Side-chain replacements in a minibinder against an SDR family oxidoreductase

The site on this SDR family oxidoreductase from Mesoaciditogaceae posed a mixed chemical problem. Its leucines, alanines and prolines lay among lysines, arginines and glutamates, so a binder had to cover nonpolar surface while accommodating nearby charges of both signs.

Target sequence: MKFKDKVVLITGAASGIGLATAKKFIEAGAVVAACDVNEDKLDEAKKSFGLKYKTYKMDVTEVDSVKAVVDEIVKELGRIDVLVNDAGAVKDKGLLENSDEDFDFTVDVNLKGTYNVTKAVMKYMVNQNAGNVVNVSSIVGVYGSVKQSAYSSAKAGVNILAKVWAKEFARYGIRVNSIAPGYVRTPLIANLSKEKIDEIKSRTALGRLAEPLEIANVILFLASDEASYITGQIIGVDGGMVM

Starting minibinder, 77 residues: SQYYYSQLDVDQFDLDDEKDVNYLELVVIDWKGFLAGDGDDDEAEPRARARASLAALRAKAEARGSALARRLLHYLD

Predicted structure:
Amino acid sequence: MKFKDKVVLITGAASGIGLATAKKFIEAGAVVAACDVNEDKLDEAKKSFGLKYKTYKMDVTEVDSVKAVVDEIVKELGRIDVLVNDAGAVKDKGLLENSDEDFDFTVDVNLKGTYNVTKAVMKYMVNQNAGNVVNVSSIVGVYGSVKQSAYSSAKAGVNILAKVWAKEFARYGIRVNSIAPGYVRTPLIANLSKEKIDEIKSRTALGRLAEPLEIANVILFLASDEASYITGQIIGVDGGMVM
Amino acid sequence: SQYYYSQLDVDQFDLDDEKDVNYLELVVIDWKGFLAGDGDDDEAEPRARARASLAALRAKAEARGSALARRLLHYLD
């Protein structure tokens, strides 16, 4: 199995891309340290994925809690081979309507949260002289999108941090990359109108939304030895979407 | 930030299509997690809709009886 006995820490693991990614890693033989704020969703996923889905409540914005949870994961599982930074939040408002609190929250979860978790994990990866980090960004972190000042700037920051960390930690055999997904068929799109979904499809060269598992496949590839010469990259996984 | 669990139209999904079954498995996990938590007063209707959607999905999978449908039923249990 490609990831037999590897320990994979995933933030945002209880839903969406994080949940799909956990599923793929477990199928590939990994133990997943599944981190999320939502304990009930973590517990439900554990019933479906079994004993290789280890659950940890984590709020990525709480620095001391992040450190304690990462230390607990290493104590219980021995190491961290892969970090997937998927925890995120979005609150769309135009610049003039956006509250300072919503801006701060969005930056805290997406950007500062990625920083907090990666800092806590990286000390262990350095000691291991091994590791792979994948940041889950967005195409809006590359191109921007209306009503997304906080989210777009946070995801652009997440992209650049992959380049910074790739340079700083390459000497330890650690690779760091960012992916920039387009629109993905998650449960939350059930609230989008048919007109909005058709617009998204019309702007996407492949003519459809991505499946969550298609994003997970790229994350697994980047974390694998098949990607051994890929580091510091921002990789679009967007079906050729025109922004 | 609130989100709503809308009732799925189970007739929009093809239980012989593995892409649809893969998606529904993730939906089932998410919605069961939502239902397992304590709800606020304004969550009664979304919770009722989520339960109805999962029940309809189970009925569709039971009626189909294929290997993919039985795989989905495992998540509904």
């Amino acid at each position: 199995m490609k990831f037999k006995d590897k320990v994979v820490l995933i933030t945002g693991a209880a839903s969406g891309i994080g949940l799909a990614t956990a599923k793929k890693f477990i199928e590939a033989g990994a133990v997943v340290a599944a981190c999320d704020v939502n304990e009930d969703k973590l517990d439900e996923a554990k019933k479906s994925f079994g004993l290789k889905y280890k659950t940890y409540k984590m709020d990525v914005t709480e620095v001391d809690s992040v450190k304690a949870v990462v230390d607990e994961i290493v104590k219980e599982l021995g190491r961290i081979d892969v970090l997937v930074n998927d925890a995120g939040a979005v609150k769309d408002k135009g610049l003039l309507e956006n509250s300072d609190e919503d801006f701060d929250f969005t930056v805290d979860v997406n950007l500062k949260g990625t920083y907090n978790v990666t800092k806590a994990v990286m000390k262990y990866m350095v000691n291991q002289n091994a590791g792979n980090v994948v940041n889950v960004s967005s195409i809006v972190g590359v191109y921007g999108s209306v009503k997304q000042s906080a989210y777009s700037s946070a995801k652009a920051g997440v992209n650049i941090l992959a380049k910074v960390w790739a340079k700083e930690f390459a000497r330890y055999g650690i690779r760091v990359n960012s992916i920039a997904p387009g629109y993905v068929r998650t449960p939350l799109i059930a609230n989008l109108s048919k007109e909005k979904i058709d617009e998204i499809k019309s702007r996407t060269a492949l003519g459809r939304l991505a499946e969550p598992l298609e994003i997970a496949n790229v994350i697994l590839f980047l974390a694998s030895d098949e990607a051994s010469y890929i580091t510091g990259q921002i990789i679009g996984v967007d079906g050729g979407m025109v922004m | 930030s609130q989100y709503y669990y809308s009732q799925l139209d189970v007739d929009q999904f093809d239980l012989d299509d593995e892409k649809d079954v893969n998606y529904l498995e993730l939906v089932v996990i998410d919605w069961k997690g939502f239902l397992a938590g304590d709800g606020d007063d304004d969550e009664a209707e979304p919770r009722a809709r989520a339960r109805a959607s999962l029940a309809a999905l189970r009925a569709k999978a039971e009626a189909r009886g294929s290997a993919l449908a039985r795989r989905l039923l495992h998540y509904l249990d």

The binder met the site mainly through its first helix, with further contacts from the N-terminal loop and third helix. All structures and effects described here were computed by prediction, not measured. Each candidate was built on and compared with the template, the best design up to that point. Residues are the binder's unless assigned to the target.

Candidate 1 carried Tyr23Phe in the first helix, where the tyrosine rested against target Arg185 and Thr186. It ranked higher and became the template. Phenylalanine kept both contacts, suggesting that the ring did the useful packing and that the hydroxyl had been shielded from water for little return.

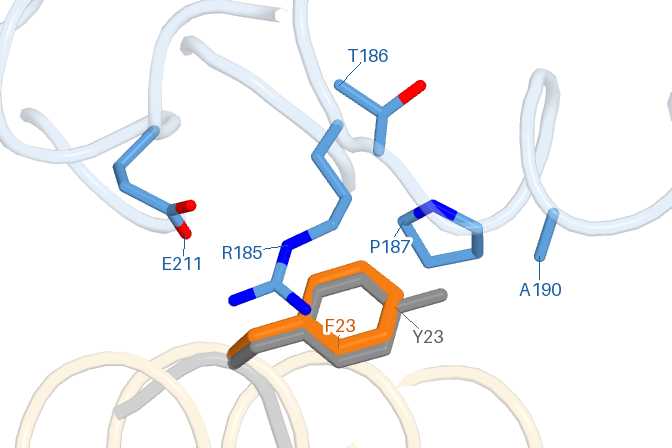
Tyr23Phe beside target Arg185, Thr186 and Pro187, with the old side chain in gray, the new one in orange and target residues in blue. Only one of the repeated predictions is pictured each time, with dashes for its possible hydrogen bonds; the description keeps to bonds found in a majority of the models.

Candidate 2, Lys32Tyr, replaced a first-helix lysine that lay against target Glu44 and formed a salt bridge with it. Predicted affinity decreased. Tyrosine still touched the glutamate, but a neutral ring could not pair with its charge, which probably explained the loss.

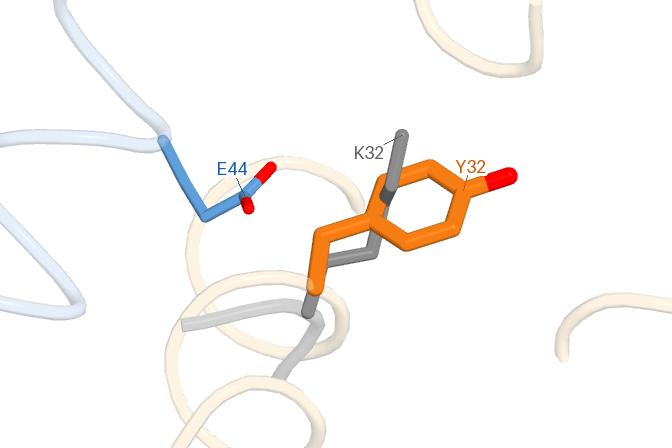
Lys32Tyr beside target Glu44.

In candidate 3, Phe13Tyr added a hydroxyl to a loop residue that only grazed target Arg185. Computed binding was essentially unchanged, and the replacement was not kept. The tyrosine remained just as peripheral, while elsewhere Ile29 lost contact with target Ser48 at no evident cost.

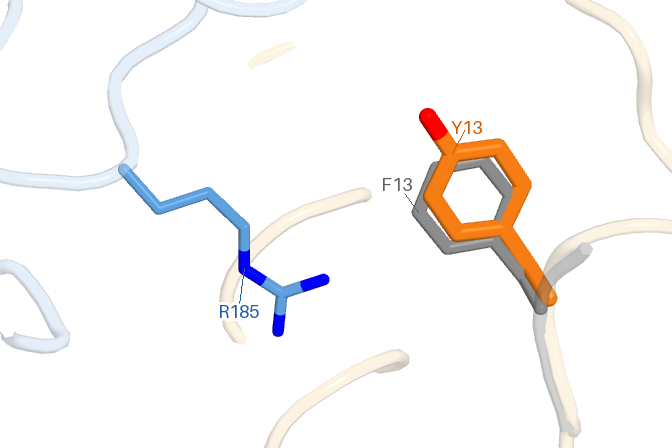
Phe13Tyr near target Arg185.

Candidate 4 combined Ser6Gly/Phe23Tyr/Asp30Tyr. In the template, loop residue Ser6 brushed target Asn191, Phe23 lay on target Arg185 and Thr186, and Asp30 of the first helix formed a salt bridge with target Lys41. The candidate ranked far lower. It could not be placed reliably on the target, so its contacts were unknown. Restoring the less favored tyrosine and exchanging a small acid for a bulky ring were both plausible causes.

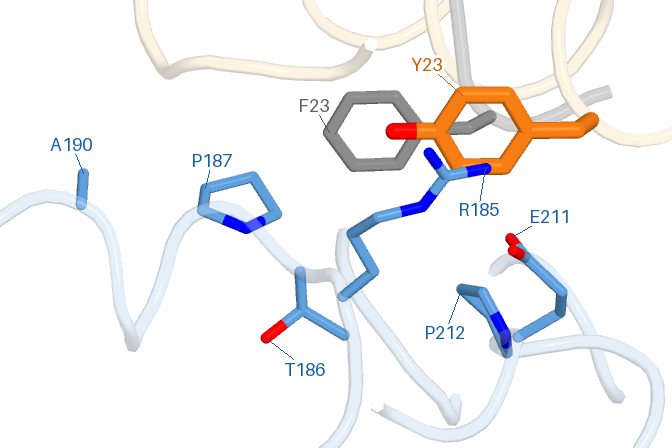
Phe23Tyr with target Arg185, Thr186, Pro187 and Pro212.

Candidate 5 made the single replacement Ser6Gln, at the loop's glancing contact with target Asn191. It was predicted to be harmless but brought no gain, and the template stayed. Glutamine found no lasting partner, suggesting that this position contributed little.

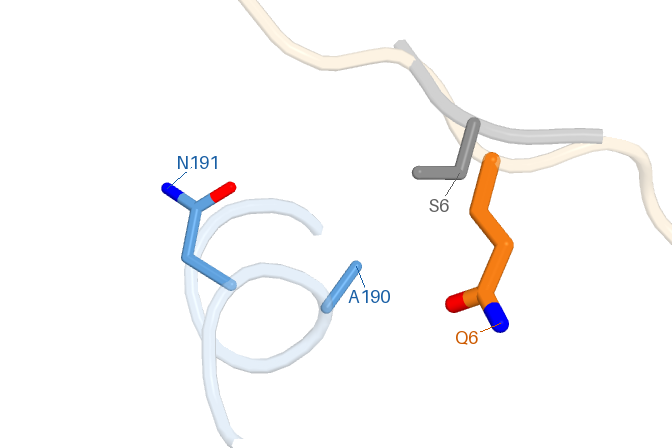
Ser6Gln near target Ala190 and Asn191.

Candidate 6 was Tyr5Met/Phe23Val/Phe34Leu. Tyr5 in the loop had hydrogen-bonded to target Lys41, Phe23 had covered target Arg185 and Thr186, and Phe34 in the first helix had skimmed target Lys41. Computed binding went down sharply. Met5 lay against target Pro187 and Ala190 without the hydrogen bond, Val23 retained only target Arg185, and Leu34 made no consistent contact. The missing bond and the smaller side chain at position 23 may both have mattered.

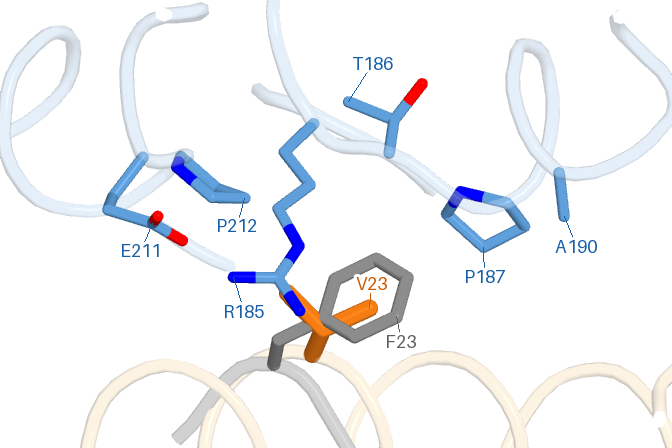
Phe23Val with target Arg185, Thr186, Pro187 and Pro212.

Tyr4Thr/Asp30Leu, candidate 7, altered a loop tyrosine resting on target Leu188 and the aspartate paired with target Lys41. The combination was expected to hurt severely, and no dependable binding mode emerged. As in candidate 4, the acid at position 30 was gone, although its effect could not be separated from that of the loop change.

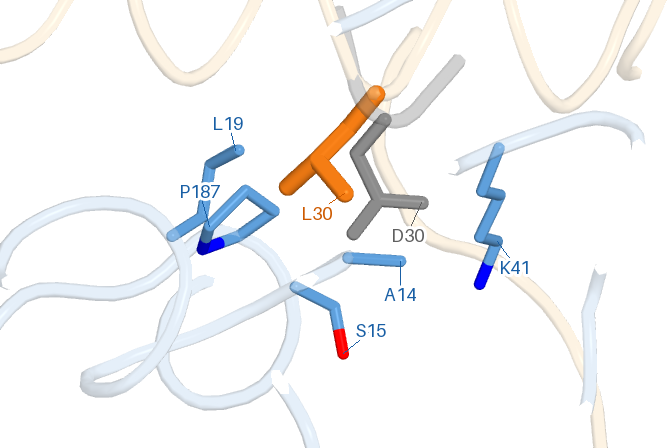
Asp30Leu among target Ser15, Leu19, Lys41 and Pro187.

Candidate 8, Phe13Tyr/Lys32Met, changed the ring at the edge of target Arg185 and the lysine bridging to target Glu44. It ranked lower. Tyr13 only grazed target Arg185 and Ala190, Met32 touched target Glu44 without a salt bridge, and Ile29 again left target Ser48. Since Phe13Tyr alone had been neutral, the likelier cause was methionine, which offered a flexible chain like lysine's but no charge.

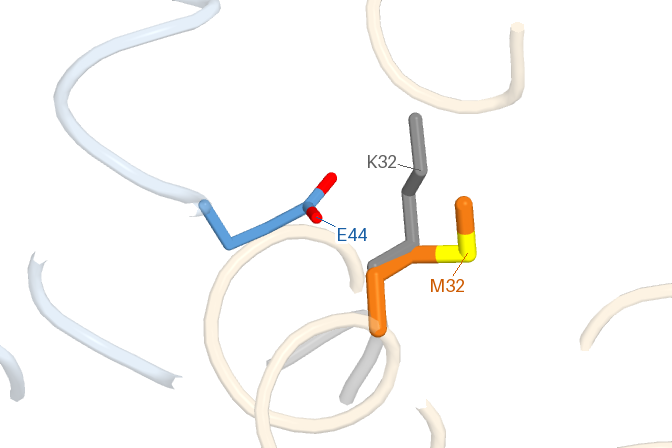
Lys32Met beside target Glu44.

Candidate 9 introduced Tyr4Gln/Ser6Gln/Asn22Asp. Tyr4 had leaned on target Leu188, Ser6 had brushed target Asn191, and Asn22 in the first helix had sat against target Leu213. Predicted affinity increased, and all three replacements entered the template. Gln4 just reached target Pro187, Gln6 had no regular partner, Asp22 stayed on target Leu213, and Phe23 gained contact with target Pro212. Better seating of that ring, or the new negative charge near target Lys23, might have helped, but no single replacement could be credited.

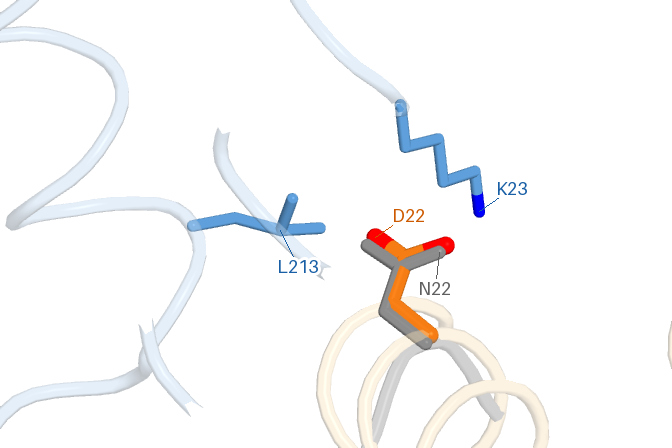
Asn22Asp with target Lys23 and Leu213.

In candidate 10, Gln4Tyr/Phe23Tyr/Lys32Arg replaced the glutamine near target Pro187, the ring on target Arg185, Thr186 and Pro212, and the lysine paired with target Glu44. It ranked far below the template. Tyr4 made a backbone hydrogen bond to target Asn191, and Arg32 kept the salt bridge while hydrogen-bonding to the target's Glu44 backbone and Ser48. Tyr23, however, lost target Pro212. That fitted the earlier preference for phenylalanine, though the contacts hardly explained so large a drop.

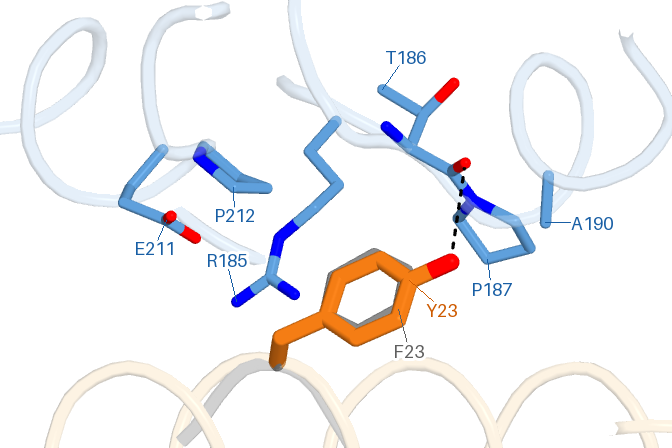
Phe23Tyr beside target Arg185, Thr186 and Pro212.

Candidate 11 carried Gln6Ala/Leu26Met/Ile29Val. Gln6 had no stable contact, whereas in the first helix Leu26 nestled against target Leu19, Ala20 and Pro212, and Ile29 against target Leu19, Ala45, Ser48 and Phe49. Predicted affinity decreased greatly. Ala6 grazed target Asn191, Met26 and Phe23 both lost target Pro212, and the shorter Val29 no longer reached target Ser48 or Phe49. Tyr5 also lost its hydrogen bond, while Asp22 gained a salt bridge to target Lys23. This nonpolar patch seemed to require the right shape as well as hydrophobicity.

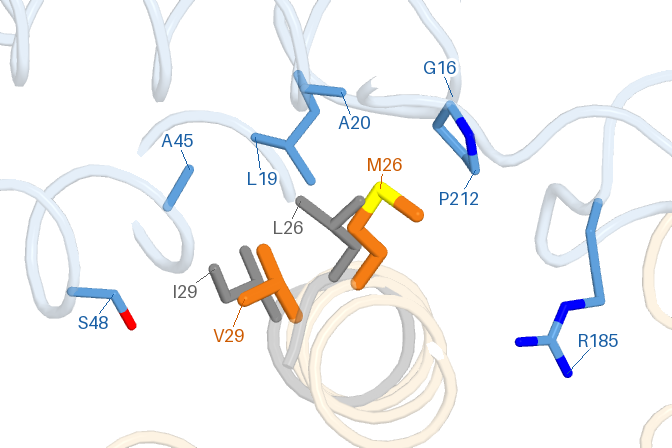
Leu26Met/Ile29Val among target Leu19, Ala20, Ala45, Ser48 and Pro212.

Candidate 12, Lys32Trp/Phe34Leu/Tyr75Phe, changed the partner of target Glu44, the ring skimming target Lys41, and a third-helix tyrosine lying on target Ser48. The set was predicted to be very harmful. Trp32 touched the glutamate with no charge pairing, Leu34 had no lasting contact, and Phe75 stayed on the serine. The lost salt bridge probably contributed, but the share of the other replacements was unresolved.

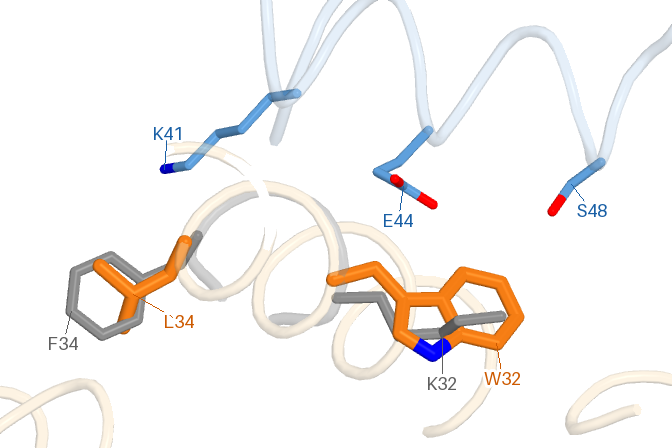
Lys32Trp/Phe34Leu with target Lys41, Glu44 and Ser48.

Asp30Val stood alone in candidate 13, at the salt bridge to target Lys41. Computed binding went down steeply. Valine settled against target Ser15 and Pro187, but target Lys41 lost both the salt bridge and its hydrogen bond from Tyr5. Elsewhere, target Lys23 paired with Asp22 while also lying close to the like-charged binder Arg71. The new packing apparently could not make up for an acid facing target Lys41, consistent with candidates 4 and 7.

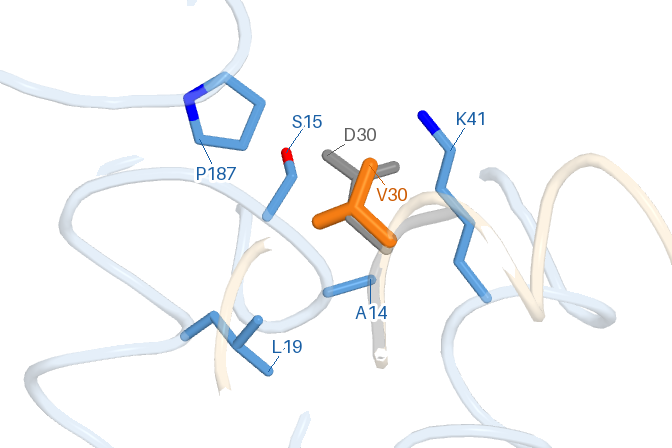
Asp30Val among target Ser15, Lys41 and Pro187.

Candidate 14 combined Gln6Ser/Asp22Asn/Lys32Arg, at the unengaged loop position, the contact with target Leu213 and the bridge to target Glu44. It ranked lower. Ser6 remained free, Asn22 kept target Leu213, and Arg32 again added hydrogen bonds to its salt bridge, but Phe23 lost target Pro212. Either the removal of the acid or the bulkier arginine could have been responsible. Extra hydrogen bonds were evidently no guarantee of a better design.

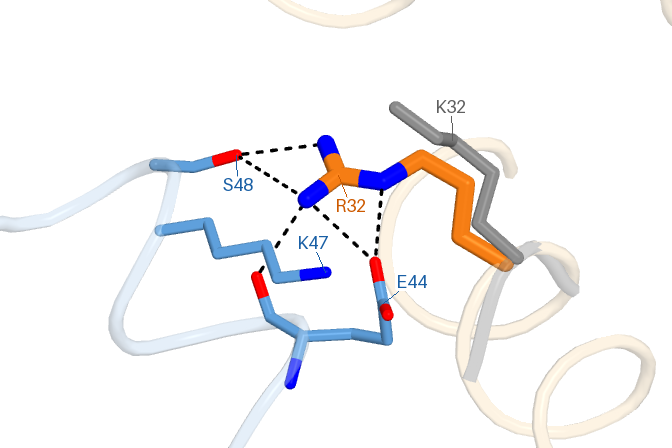
Lys32Arg with target Glu44, Lys47 and Ser48.

Candidate 15 was Gln4Tyr/Gln6Thr/Phe23Val. The two glutamines had little or no contact, while Phe23 spanned target Arg185, Thr186 and Pro212. A large decrease in predicted affinity followed. Neither new loop residue engaged the target, Val23 missed target Thr186, and Tyr5 lost its bond to target Lys41. As in candidate 6, valine may have been too small to stand in for the ring, although it was never tested alone.

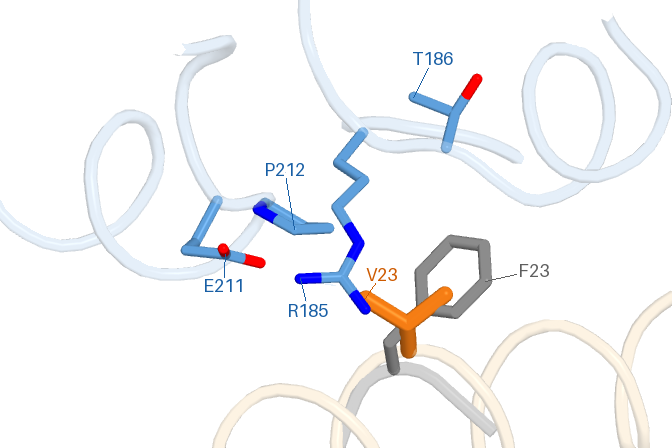
Phe23Val beside target Arg185, Thr186, Glu211 and Pro212.

In candidate 16, Leu26Gln/Gly33Asp replaced the leucine on target Leu19, Ala20 and Pro212 and a first-helix glycine just within reach of target Asp40, Lys41 and Glu44. It ranked much lower. The binder shifted, with Gln26 hydrogen-bonding to the backbone of target Gly16 and touching target Leu19 and Pro187, and Asp33 grazing target Asn38 and Lys41. The loop found new contacts, but Tyr5 lost its hydrogen bond and Asp22 left target Leu213. A polar amide in the nonpolar patch, or an added acid near the target's own acids, could have driven the shift.

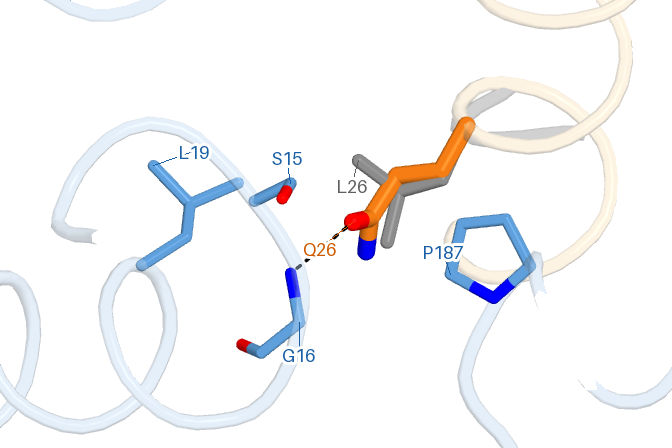
Leu26Gln, with the old binder laid onto the new pose, near target Ser15, Gly16, Leu19 and Pro187.

Candidate 17 carried Lys19Thr/Arg49Asn. Lys19 in the first helix had made a backbone hydrogen bond to target Arg185 and sat near target Arg208, while Arg49 in the second helix had no persistent target contact. Computed binding went up, and both replacements were kept. Thr19 rested against target Glu211, and Asn49 remained unengaged. Relief of repulsion from target Arg208 was a plausible reason, though both replacements removed a positive charge and neither was tested separately.

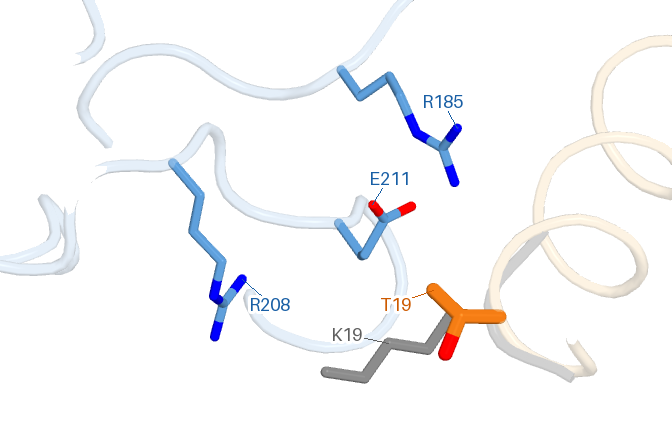
Lys19Thr with target Arg185, Arg208 and Glu211.

Candidate 17 was the best design overall. It carried Tyr4Gln/Ser6Gln/Lys19Thr/Asn22Asp/Tyr23Phe/Arg49Asn, ranked far higher than the starting design, and had a confidently predicted interface.

Final sequence: SQYQYQQLDVDQFDLDDETDVDFLELVVIDWKGFLAGDGDDDEAEPRANARASLAALRAKAEARGSALARRLLHYLD

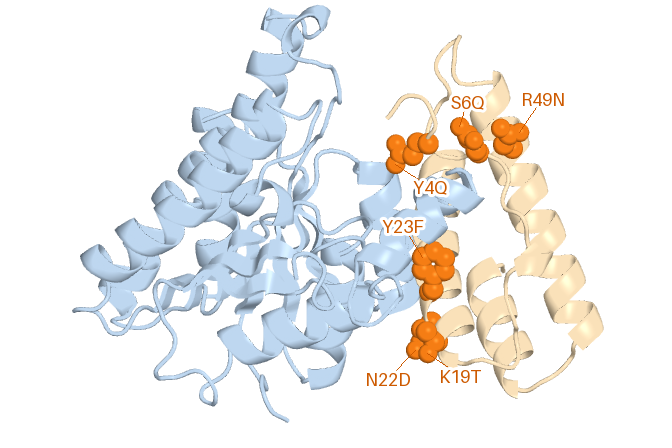
The whole final complex, with the target in pale blue, the binder in pale orange and side chains that differ from the start as orange spheres.

Taken together, the predictions favored a first helix with closely fitted nonpolar side chains bordered by complementary charges. Phenylalanine suited position 23, against target Arg185, Thr186, Pro187 and Pro212, while Leu26 and Ile29 covered the patch around target Leu19, although those two were only varied in combinations. Single replacements supported an acid at position 30 for target Lys41 and a lysine at position 32 for target Glu44. The final model also paired Asp20 with target Arg185 and Glu25 with target Lys23, neither of them tested, and kept the hydrogen bond from Tyr5 to target Lys41. Less directly, the results favored aspartate at position 22 and a small neutral residue at position 19.

The predictions argued against uncharged residues at positions 30 and 32 and a ring hydroxyl at position 23. With less certainty, they also disfavored shrinking positions 23 or 29, putting methionine or glutamine at position 26, and treating arginine as interchangeable with Lys32. Loop positions 6 and 13 tolerated the single replacements tried, with no predicted gain.